# Editing a nanobody against a Roseivirga lipocalin-like protein

The target is a lipocalin-like domain-containing protein from Roseivirga, possibly just one domain of it: MKKSIYLLLLISFASCRNTDHLSPLDLVGTWQNTALNVDINSVNDTDSMSTLVVAPGEWEKVLSIKPIKTTYWTDGTFASVYIGLDGKELGREKGKWSISNDSLILVSNNYRNAYRVTFSKDQARFVSLLDWDQDGSRDDLYDGWQKKVN

The starting binder is a nanobody (VHH): QVQLVESGGGLVQAGGSLRLSCAASGANVNGLRVTWFRQAPGKEREFVAAVLTVLDITTYLPSVKGRFTISRDNAKNTVYLQMSSLKPEDTAVYYCGGKIYPPSQSRDDYDYWGQGTQVTVSS

Residues are numbered sequentially along each chain, not by an antibody scheme. All structures and binding changes described here are computational predictions rather than experimental observations.

The site spans strands, loops and a short helical stretch. The binder's CDR1 meets target Ser64, Trp132 and Gln134. CDR2 covers hydrophobic target residues including Ile40, Val43 and Leu52, while CDR3 reaches target Tyr82, Leu90, Asn110 and Tyr111. Each mutant is built on and compared with the baseline, the best design so far.

## 1. R33Y

Binder Arg33, in CDR1, hydrogen-bonds to the backbone of target Trp132 and packs against Trp132 and Gln134. The edit is predicted to be neutral and is not kept. Tyrosine bonds to the target's Asp133 backbone instead and lies against Asp133 and Gln134, apparently an even trade.

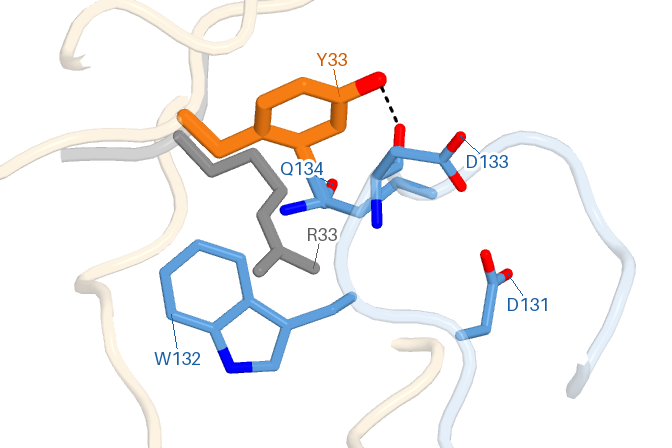
R33Y beside target Asp131, Trp132, Asp133 and Gln134, with the old side chain gray, the new one orange and target residues blue. In every panel, a dashed line is a polar contact in that particular model; a bond that most other predictions lack is treated as absent in the text.

## 2. P103V + R107Y

In CDR3, Pro103 grazes target Trp132 and Arg107 has no stable contact. The mutant matches the baseline in silico and is set aside. Val103 packs against target Tyr82, and Tyr107 against target Asp131 and Gln134, but binder Asp109 leaves target Asn110. Added contact does not necessarily bring a predicted gain.

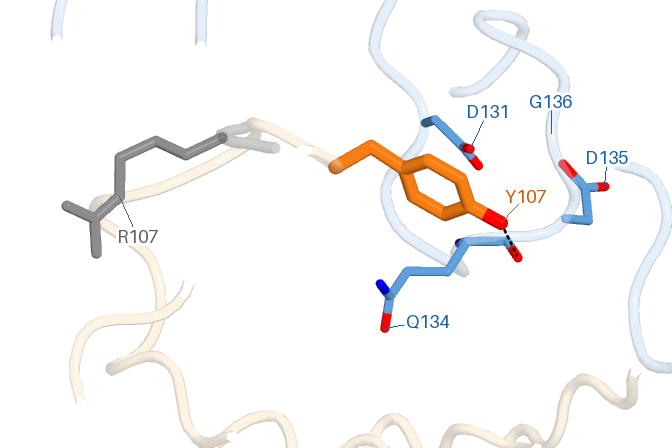
R107Y near target Asp131, Gln134, Asp135 and Gly136, with the old binder overlaid on the new pose.

## 3. R33L

Leucine replaces CDR1 Arg33, the partner of target Trp132 and Gln134. The predicted effect is again neutral, so arginine stays. Leu33 keeps only the Gln134 packing, and binder Tyr110 loses its hydrogen bond to that residue. Neither charge nor hydrogen bonding seems essential at position 33.

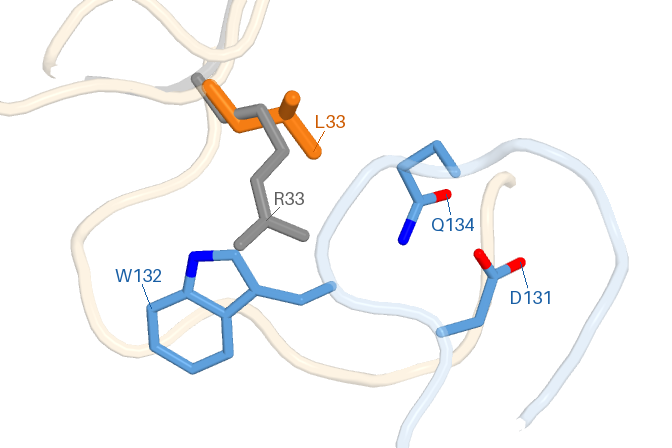
R33L beside target Asp131, Trp132 and Gln134.

## 4. P103G

This edit removes the ring of CDR3 Pro103, which only brushes target Trp132. The mutant outperforms the baseline in silico and replaces it. The Gly103 backbone hydrogen-bonds to target Asn113, binder Lys99 forms a salt bridge with target Glu93, and binder Val2 meets target Leu90. Glycine's flexibility probably lets the loop settle in a way proline prevents.

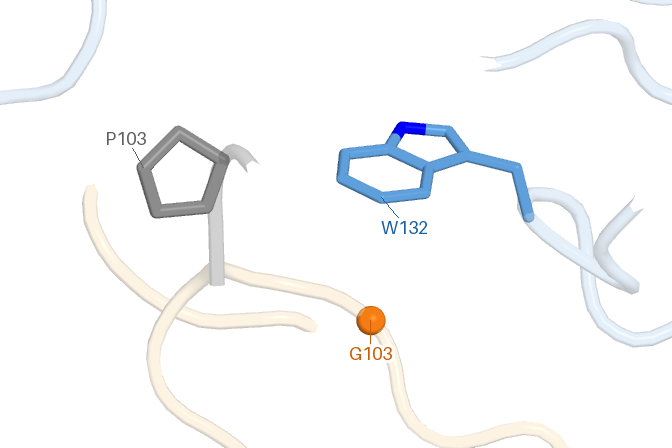
P103G near target Trp132, with the old binder overlaid on the new pose.

## 5. I57H

CDR2 Ile57 rests against target Ile40 and Val43. Histidine is predicted to be deleterious and is discarded. It keeps Ile40 and gains packing and a hydrogen bond with target Ser50, but loses Val43, while binder Gly103 releases target Asn113. A polar ring likely suits this aliphatic patch less well than isoleucine does.

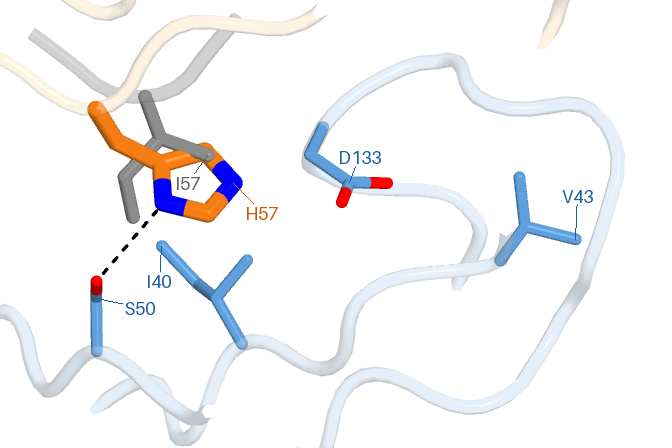
I57H among target Ile40, Val43, Ser50 and Asp133.

## 6. L55F + Y101H

CDR2 Leu55 packs against target Leu52, and CDR3 Tyr101 against target Trp132. The mutant underperforms by a wide margin in silico and is dropped. The model cannot place it reliably, so there are no new contacts to interpret and neither edit can be singled out.

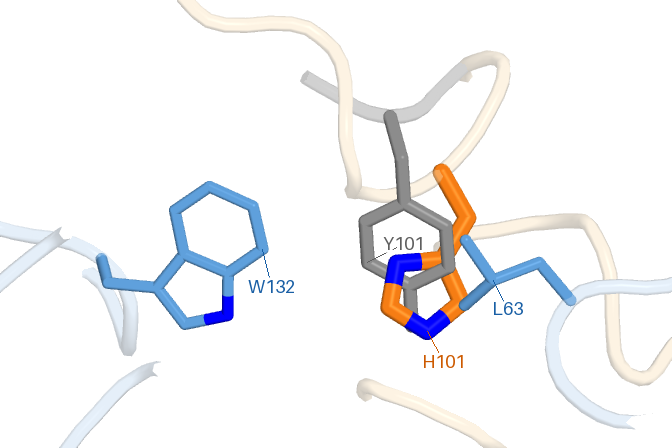
Y101H with target Leu63 and Trp132.

## 7. S106F

CDR3 Ser106 hydrogen-bonds to the backbone of target Asn110 and touches target Tyr111. Phenylalanine underperforms in silico, so serine remains. The ring contacts target Phe78, Glu93, Leu106 and Tyr111, but the pose shifts, and binder Lys99 and Gly103 lose their links to target Glu93 and Asn113. Accommodating the bulk seems to cost more than the packing returns.

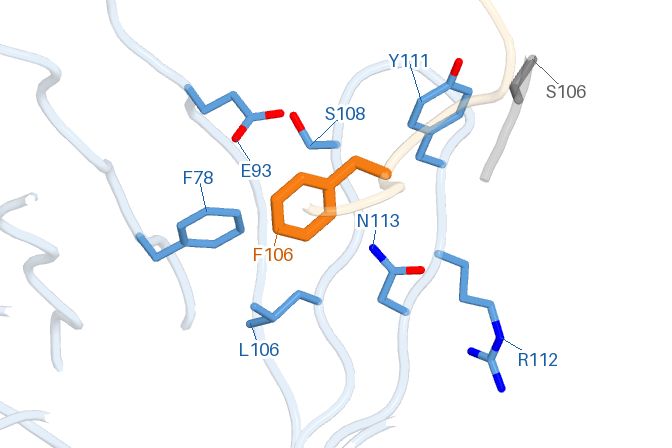
S106F near target Phe78, Glu93, Tyr111 and Asn113, with the old binder overlaid on the new pose.

## 8. I57V + D108W

CDR2 Ile57 covers target Ile40 and Val43, while CDR3 Asp108 lightly touches target Asn110. The pair is predicted to be deleterious and is not retained. The shorter Val57 only skims the patch, and Trp108 finds no lasting partner. Either edit could be responsible.

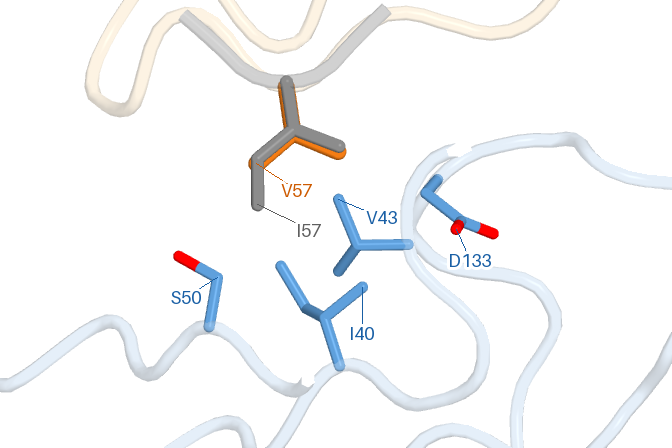
I57V among target Ile40, Val43, Ser50 and Asp133.

## 9. Y112K

Tyr112, at the end of CDR3, hydrogen-bonds to the backbone of target Leu90. With lysine, the mutant underperforms in silico and is rejected. Lys112 makes no stable contact, and binder Gly103 and Arg107 lose their bonds to target Asn113 and Gln134. The tyrosine may help hold the whole loop in place.

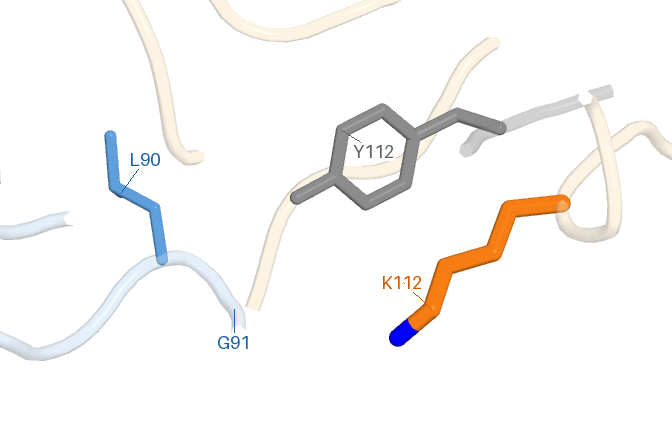
Y112K beside target Leu90 and Gly91.

## 10. G31A + P102M

CDR1 Gly31 has marginal contact with target Leu63 and Ser64, as does CDR3 Pro102 with target Ile68 and Trp132. The combination is predicted to be beneficial and becomes the baseline. Ala31 packs against Ser64, while Met102 only grazes target Tyr82 and Trp132. The added methyl group or a freer CDR3 backbone could explain the gain, but their effects cannot be separated.

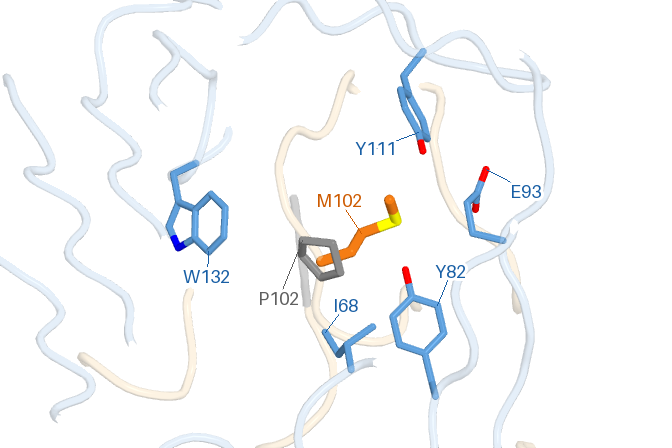
P102M among target Ile68, Tyr82, Glu93, Tyr111 and Trp132.

## 11. Y101P

CDR3 Tyr101 now packs against target Leu63 and Trp132. Proline is predicted to be neutral, and the baseline stands. Pro101 hardly reaches Trp132, but binder Ser104 and Gln105 gain packing with target Tyr111 and Asp131, respectively. These contacts may compensate for the missing aromatic ring.

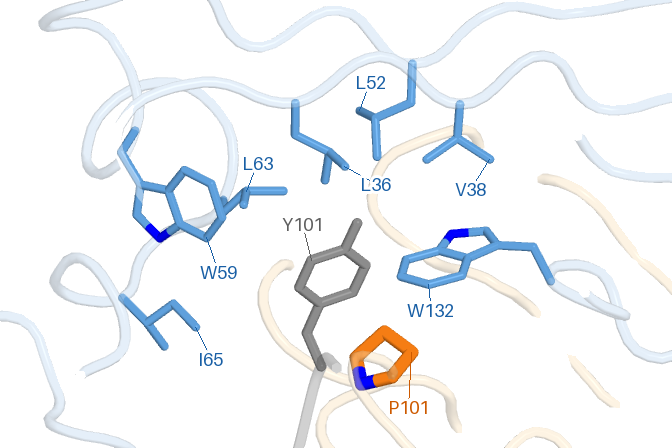
Y101P near target Leu36, Trp59, Leu63 and Trp132.

## 12. D108I

The backbone of CDR3 Asp108 hydrogen-bonds to target Asn110 in this baseline. The mutant underperforms in silico and is abandoned. Ile108 has no steady partner, the pose moves, and binder Arg33 and Thr59 lose their bonds to the target backbone at Trp132 and Asp133. As with tryptophan earlier, a hydrophobic side chain seems to find nothing to pack against here.

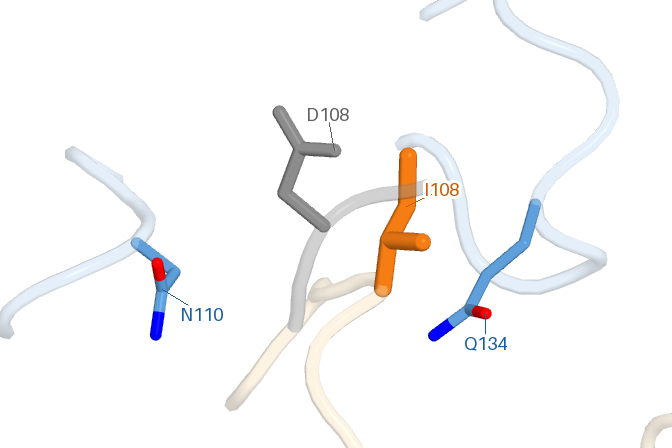
D108I with target Asn110 and Gln134.

## 13. R107P

CDR3 Arg107 now packs against target Gln134 and hydrogen-bonds to its backbone. The edit is predicted to be deleterious and is not carried forward. Pro107 contacts target Leu130 and Trp132 instead, and binder Asp108 swaps its bond to target Asn110 for a salt bridge with target Arg138. Tyrosine was tolerated here in an earlier pair, so proline's rigidity or its loss of Gln134 may matter more than the missing charge.

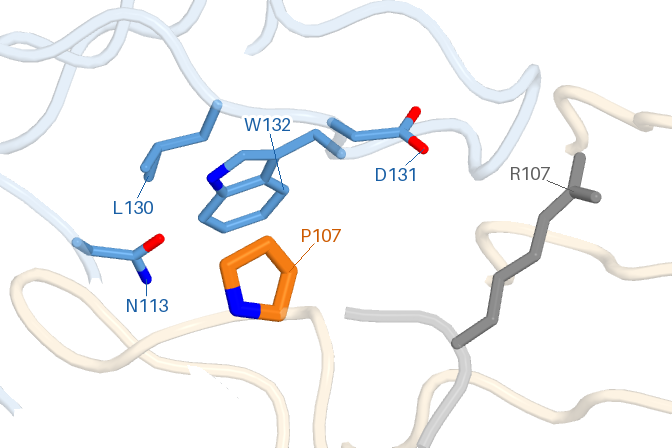
R107P near target Asn113, Leu130, Asp131 and Trp132, with the old binder overlaid on the new pose.

## 14. K99H

CDR3 Lys99 forms a salt bridge with target Glu93. Histidine underperforms in silico, and lysine is kept. His99 makes no consistent contact, and binder Asp108 loses its bond to target Asn110. Shorter and mostly uncharged, histidine probably cannot replace lysine's reach to the carboxylate.

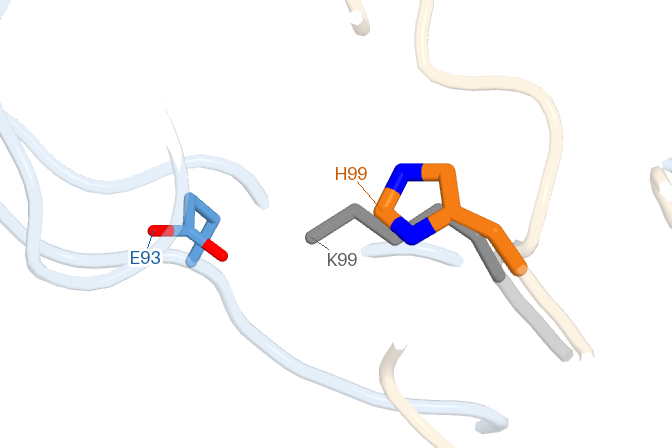
K99H with target Glu93.

## 15. Q105K

CDR3 Gln105 hydrogen-bonds through its backbone to target Gln134. The mutant outperforms the baseline in silico and is adopted. Lys105 keeps that bond, binder Lys99 gains one to target Gln134, and the binder's Leu52 and Val54 shift onto target Asp133 and Leu63. A positive charge may suit this acidic region, but Lys105 forms no salt bridge and its contacts do not explain the gain.

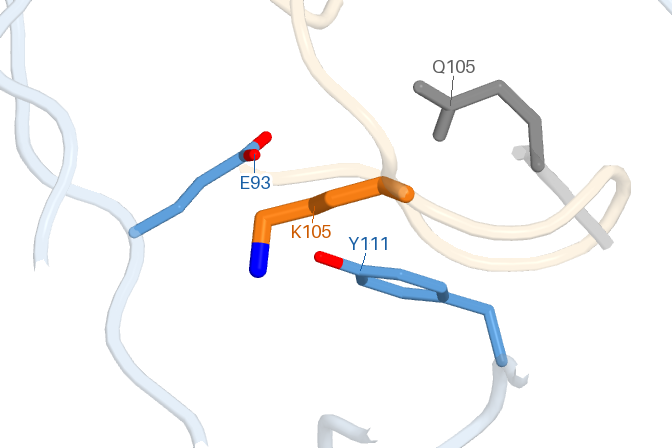
Q105K near target Glu93 and Tyr111, with the old binder overlaid on the new pose.

## The final design

The best design carries G31A + P102M + P103G + Q105K: QVQLVESGGGLVQAGGSLRLSCAASGANVNALRVTWFRQAPGKEREFVAAVLTVLDITTYLPSVKGRFTISRDNAKNTVYLQMSSLKPEDTAVYYCGGKIYMGSKSRDDYDYWGQGTQVTVSS

It far outperforms the starting nanobody in silico, and its interface is predicted with confidence. Met102 now packs into a hydrophobic cluster of target Leu36, Trp59, Leu63, Ile68 and Trp132.

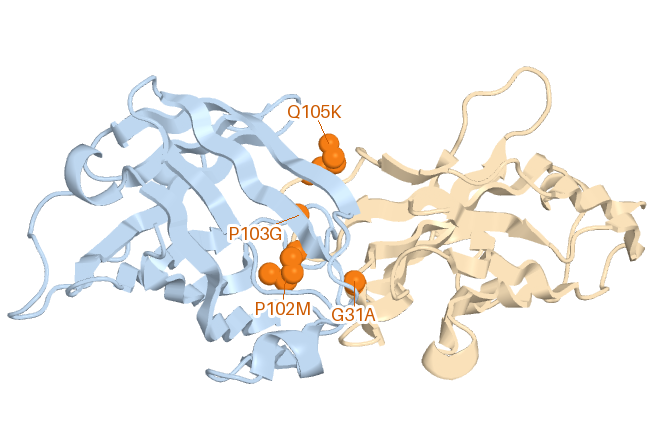
The final complex, with the target pale blue, the binder pale orange and side chains that differ from the start as orange spheres.

## What the target wants

The predictions favor hydrophobic side chains where the target offers matching surfaces: binder Ile57 on target Ile40 and Val43, and, in the final model, binder Leu55 on target Leu52, Ile100 on target Tyr82 and Leu90, and Met102 beside target Trp132. They favor a long, positive Lys99 within reach of target Glu93 or Gln134, and Tyr112 bonded to the target's Leu90 backbone. Binder Thr58 and Lys65 hold target Asn44 and Asp45, though neither was varied.

In CDR3, the model also prefers flexible glycine at 103, lysine at 105, small polar serine at 106 and aspartate at 108. Alanine at 31 and methionine at 102 are supported only as a pair. Binder positions 33 and 101 tolerate some substitution.

The predictions argue against histidine at binder positions 57 or 99, a bulky ring at 106, proline at 107, hydrophobic residues at 108, lysine at 112, and L55F + Y101H together. New contacts tend not to pay off in silico when they displace existing ones.